Side-chain preferences of a nanobody designed against an AlpA family regulator

A leucine near the end of the target's last helix stands out in this binding site, because both the framework and the CDR3 loop of the starting nanobody close around it. The target is a bacterial AlpA family transcriptional regulator, possibly a single domain of it, and the binder is a 118-residue VHH. None of these binders has been made or assayed, so all structures and binding effects are computed.

Target sequence: MYLEENKTKEDYKRDLSNTKVLRMKELPDVVGAKSSTIYTWIREGKFPAPKKMQRISIWDKDVVENWVAEKLAS

Starting binder: QVQLQESGGGLVQAGGSLRLSCAGSGRTFGGFIMAWFRQAPGKEREFVSSIGRNRTSTVYRDSVKGRFTIARDNAANAVYLQMNSLKPEDTAVYYCAALIGEDGKQYWGQGTQVTVSS

Residues are numbered sequentially along each chain, not by an antibody scheme. The leucine is target L72, contacted by binder F37, F47, L99 and I100. Binder I33 in CDR1 rests on target V31 and G32, while CDR2 meets the target's E10 to L16 stretch, P28 to V30, and E65. Each variant makes one binder substitution in the current lead, initially the starting design, and is compared with that lead.

For R53->L, the model expects binding to fall sharply. In the lead, this CDR2 arginine lies against target D29, forms a salt bridge with it and hydrogen-bonds to the backbone of P28. Its main chain also pairs with that of D29. Leucine offers neither charge nor a side-chain donor, which may explain why the variant has no reliable pose.

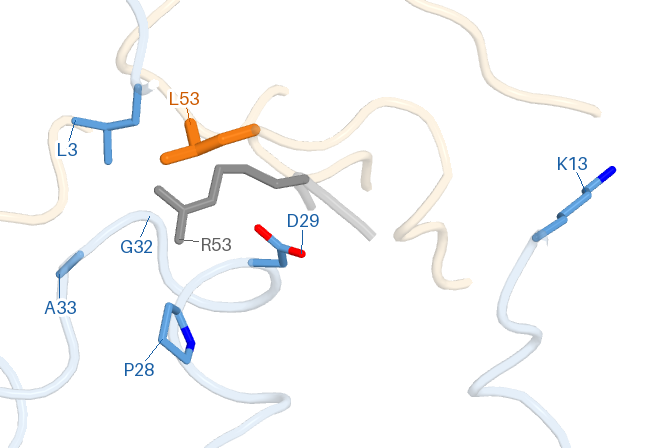
R53->L near target P28 and D29, with the old side chain in gray, the new one in orange and target residues in blue. Dashes in these pictures mark polar contacts in a single prediction; the description keeps to bonds found in a majority of the models.

N54->I, also in CDR2, is predicted to bind far more loosely than the current lead. The asparagine sits against target K13 and L16 and hydrogen-bonds to the backbone of R14. A branched, nonpolar side chain probably suits this polar backbone poorly, and the model cannot place the variant with confidence.

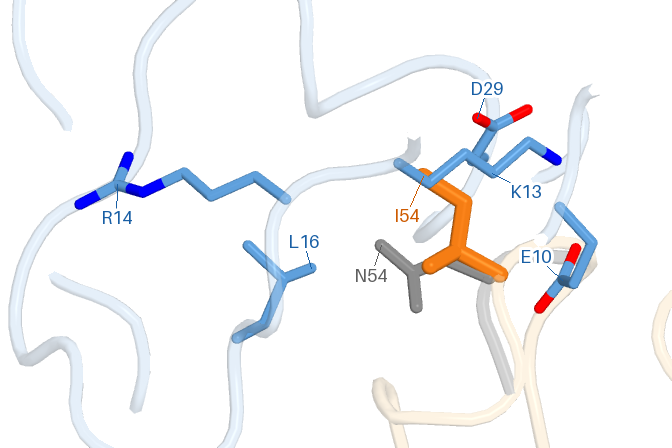
N54->I, laid onto the earlier design's pose, near target K13, R14 and L16.

In the R53->Y variant, the computed interaction with the target is greatly weakened. No dependable binding mode emerges. Tyrosine can donate a hydrogen bond but cannot form the salt bridge to target D29, suggesting that a donor alone is insufficient.

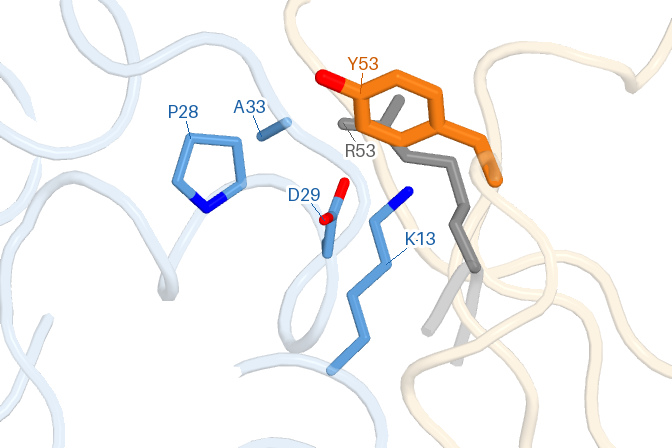
R53->Y near target K13, P28 and D29.

Per the model, binding after T56->W moves steeply downward. The CDR2 threonine touches target D15 and hydrogen-bonds to the backbone of L16. The variant's pose is uncertain, but a bulky indole is unlikely to reproduce the close approach of a small hydroxyl.

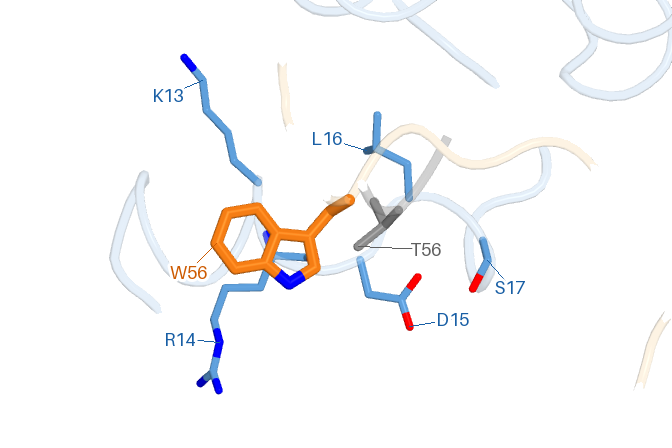
T56->W near target D15, L16 and S17.

G101->L strengthens the predicted interaction. This CDR3 glycine has no stable target contact, whereas leucine lies against target L72 and the side chain of K71. Other contacts change too: binder E102 now meets target A33 and hydrogen-bonds to T37 and the K34 backbone, while binder I100 leaves G32 and L72, and binder R55 loses a salt bridge to E10. The gain may reflect both the added nonpolar surface and a repositioned loop. This variant becomes the current lead.

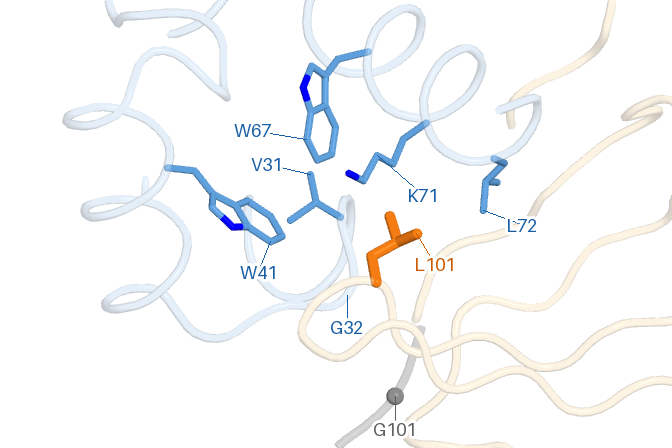
G101->L near target W67, K71 and L72, with the old binder laid onto the new pose.

For Q106->R, the model expects binding to rise. The CDR3 glutamine makes no persistent contact, but arginine reaches target L72 and hydrogen-bonds to the backbones of K71 and L72. The end of a helix exposes carbonyl oxygens and carries partial negative charge, so a long cationic donor plausibly suits it. The current lead now carries G101->L + Q106->R.

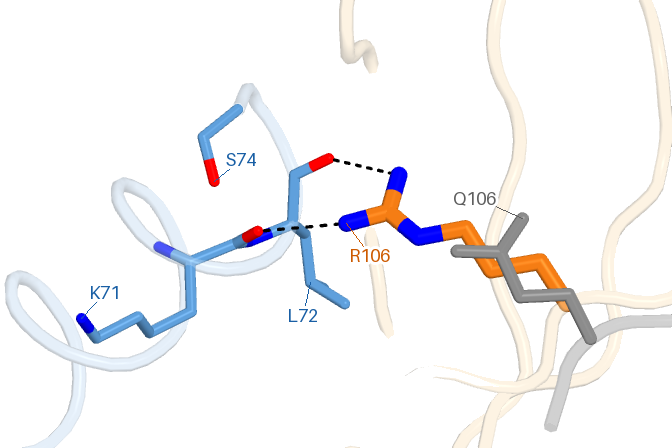
Q106->R near target K71, L72 and S74.

T56->Y is predicted to be much looser than the current lead. Tyrosine contacts target D15 and L16 but gives up threonine's hydrogen bond to the L16 backbone. Elsewhere, binder N54 gains contact with target D29, while binder L101 loses L72 and binder F47 loses A73, which it touches in this lead. Together with the tryptophan result, this suggests that a ring cannot replace the short polar side chain.

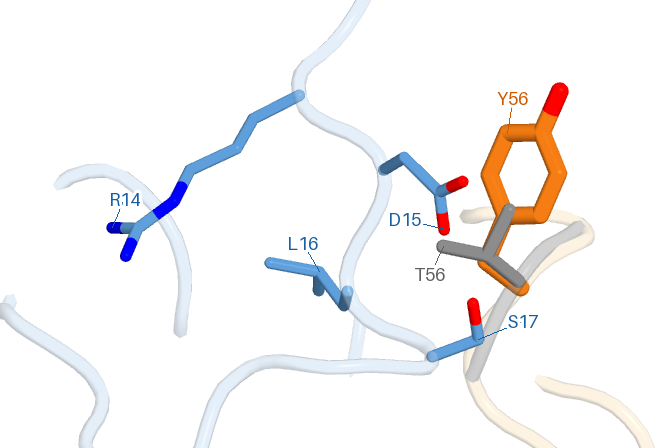
T56->Y near target D15, L16 and S17.

In the L101->I variant, the modelled interaction is essentially preserved. Isoleucine keeps the contact with target L72 and adds one with W67, without a clear benefit. The position appears to accept either aliphatic shape, and the lead keeps leucine.

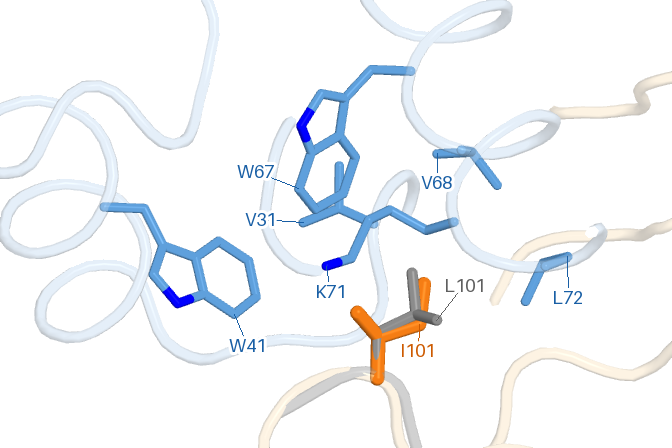
L101->I near target W67, K71 and L72.

Per the model, binding after N54->K drops substantially. In the current lead, the asparagine retains its earlier contacts and also forms a main-chain hydrogen bond with target D29. Lysine yields no trustworthy pose. It can donate hydrogen bonds, but may be too long for the space beside target K13 and R14.

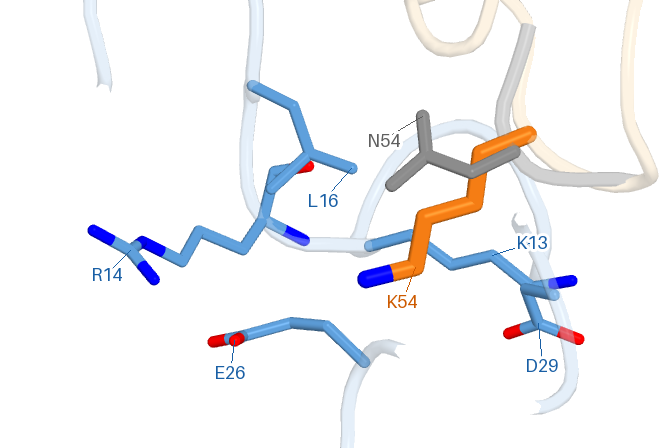
N54->K, laid onto the earlier design's pose, near target K13, R14 and D29.

R53->Y, now made in the lead with both CDR3 substitutions, greatly weakens the predicted interaction. The model again finds no convincing pose. The added CDR3 contacts apparently cannot compensate for removing the arginine that engages target P28 and D29.

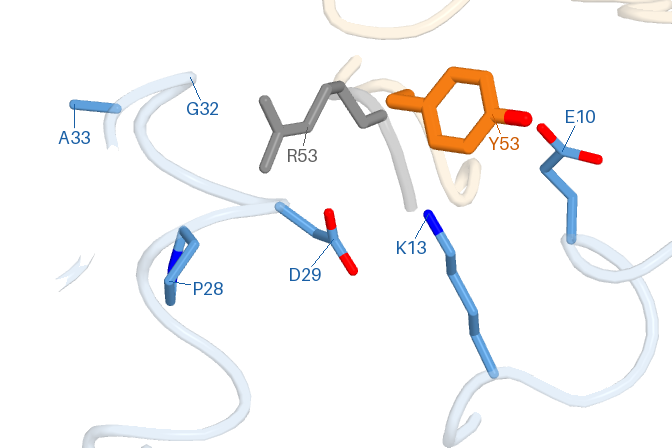
R53->Y, laid onto the earlier design's pose, near target P28 and D29.

For R55->K, the model expects binding to hold. In the current lead, this CDR2 arginine rests on target D11 and forms a salt bridge with it. Lysine keeps the salt bridge without the packing, suggesting that the charge matters more than the shape. The lead retains arginine.

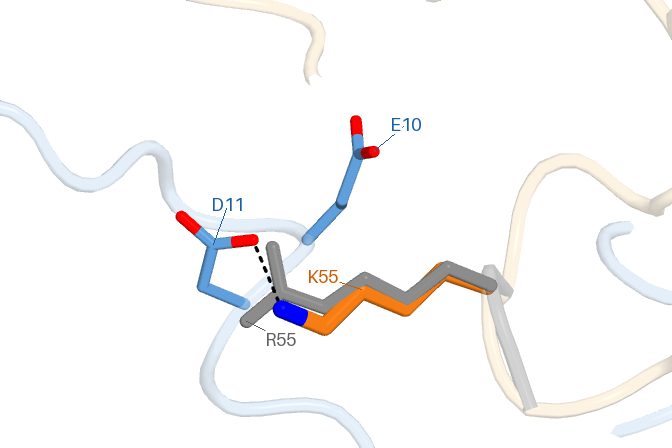
R55->K near target E10 and D11.

T58->F is predicted to bind far less tightly than the current lead. Both side chains only graze target E65, so the direct contacts of this CDR2 position do not explain the loss. Binder N54, however, leaves target K13 and the R14 backbone for closer contact with D29, and target A73 switches from binder F47 to F37. The ring may act indirectly by disturbing the loop.

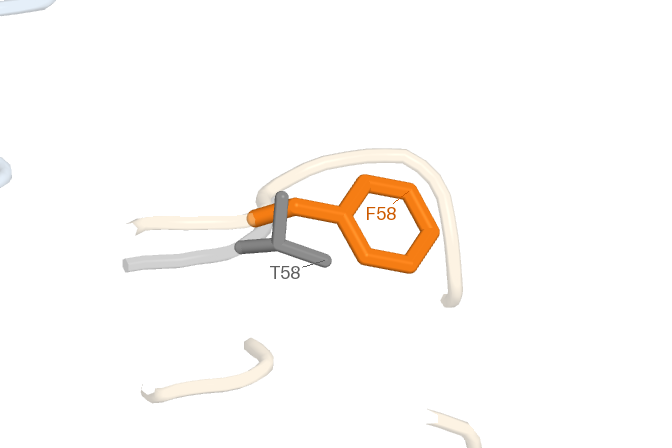
T58->F, with no target residue close enough to be drawn.

In the N54->R variant, the computed interaction is much weaker. The model settles on no reliable arrangement. Arginine is rich in donors, but like lysine it probably overshoots the R14 backbone that asparagine reaches on the target.

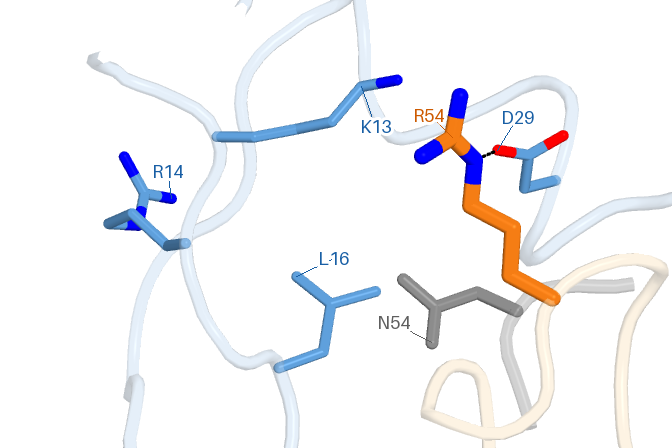
N54->R near target K13, R14, L16 and D29.

Per the model, binding after E102->H falls a long way. The CDR3 glutamate lies along target A33, K34 and T37, hydrogen-bonding to the K34 backbone and to T37. Histidine holds no lasting contact, and binder F47 also loses target A73. A carboxylate seems well suited to accepting bonds from a backbone amide and a nearby hydroxyl, a geometry the shorter, mostly neutral histidine may not match.

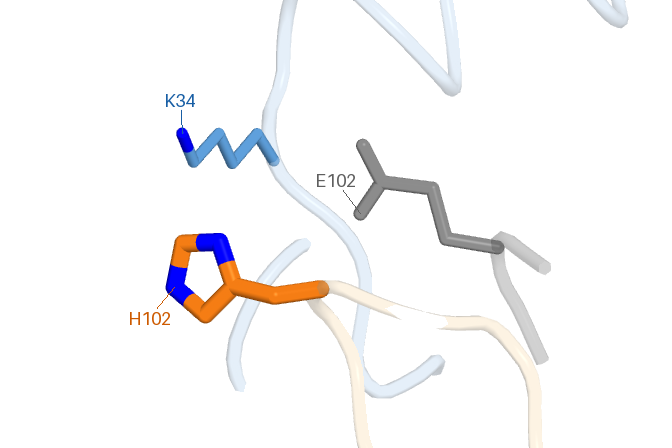
E102->H near target K34, with the old binder laid onto the new pose.

N54->W severely weakens the predicted interaction. No credible pose remains to inspect, but the indole is probably too large for the place asparagine occupies between target K13 and L16.

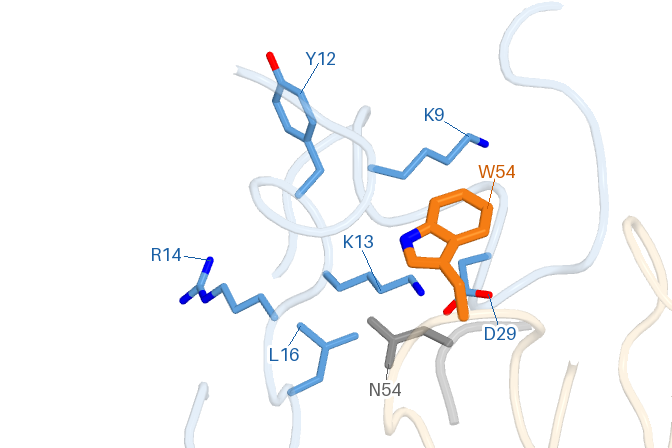
N54->W near target K13, R14 and L16.

For R106->K, the model expects binding to fall. Lysine still touches target L72, but its backbone hydrogen bonds go to L72 and S74 instead of K71 and L72. Binder L101 shifts from target L72 to W67, binder I33 picks up L72, and binder F47 loses A73. Charge alone thus appears insufficient, and arginine's broader donor group may fit the helix end better.

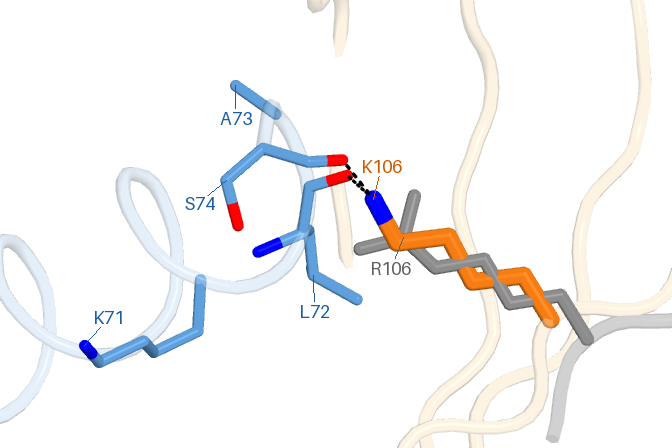
R106->K near target K71, L72 and S74.

N54->F is expected to be much looser than the current lead. Its pose is again unresolved. Phenylalanine adds bulk and has no side-chain donor for the target's R14 backbone, consistent with a position that needs a compact polar residue.

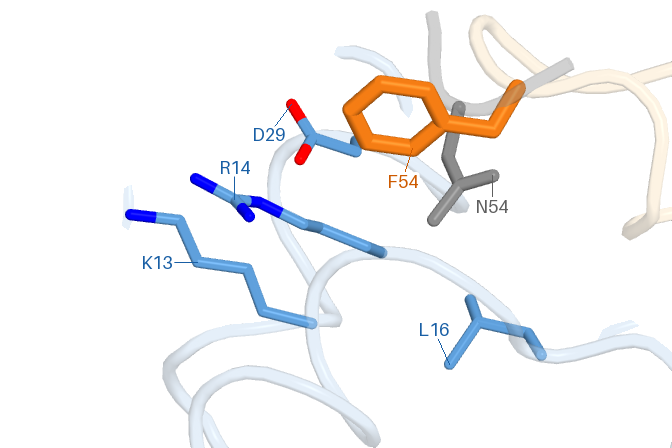
N54->F near target K13, R14 and L16.

In the R106->D variant, the predicted interaction is weakened. Aspartate makes no sustained target contact, presumably because it is short and cannot donate to the carbonyls of K71 and L72. Binder R55 regains its salt bridge with target E10, but this does not offset the loss.

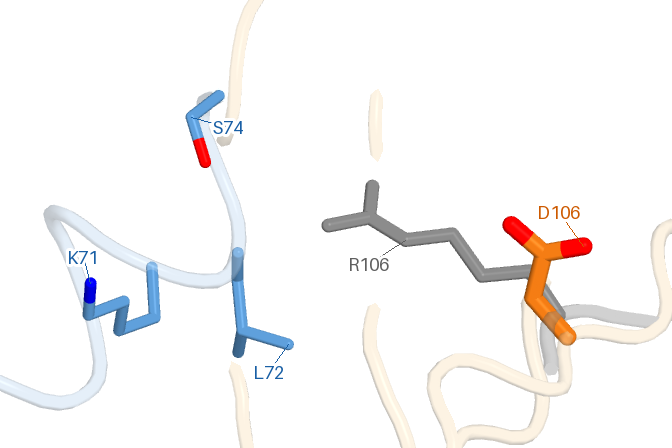
R106->D near target K71, L72 and S74.

The best design overall is G101->L + Q106->R. It is predicted to bind far better than the starting design, with moderate confidence in the modelled interface.

Final binder: QVQLQESGGGLVQAGGSLRLSCAGSGRTFGGFIMAWFRQAPGKEREFVSSIGRNRTSTVYRDSVKGRFTIARDNAANAVYLQMNSLKPEDTAVYYCAALILEDGKRYWGQGTQVTVSS

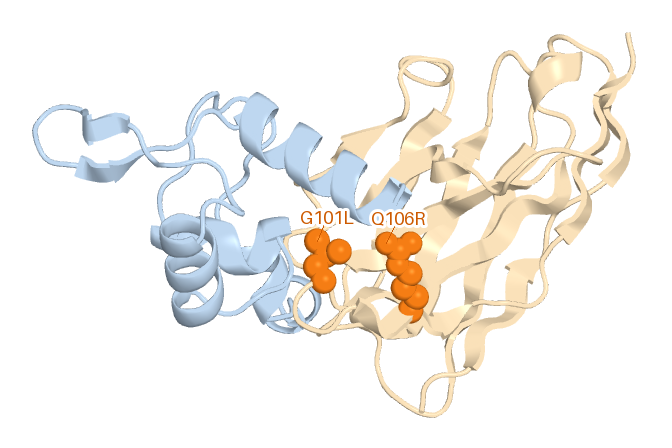
The final complex, with the target in pale blue, the binder in pale orange and the side chains that differ from the start as orange spheres.

The predictions favor a binder that surrounds target L72 with nonpolar side chains and meets the neighboring backbone and charges with well-fitted polar ones. Binder F37, F47, L99 and L101 cover the leucine, although only position 101 is varied here, where leucine and isoleucine serve about equally. Position 106 favors arginine for the helix end at target K71 and L72, ahead of lysine, glutamine or aspartate. Position 102 favors glutamate over histidine for target K34 and T37.

In CDR2, the predictions favor arginine at 53 for target P28 and D29, asparagine at 54 for the R14 backbone, and threonine at 56 for the L16 backbone. Either arginine or lysine at 55 can pair with target D11. The changes to avoid, on this computed evidence, are uncharged residues such as leucine or tyrosine at 53, long, bulky or nonpolar side chains at 54, and aromatic rings at 56 or 58.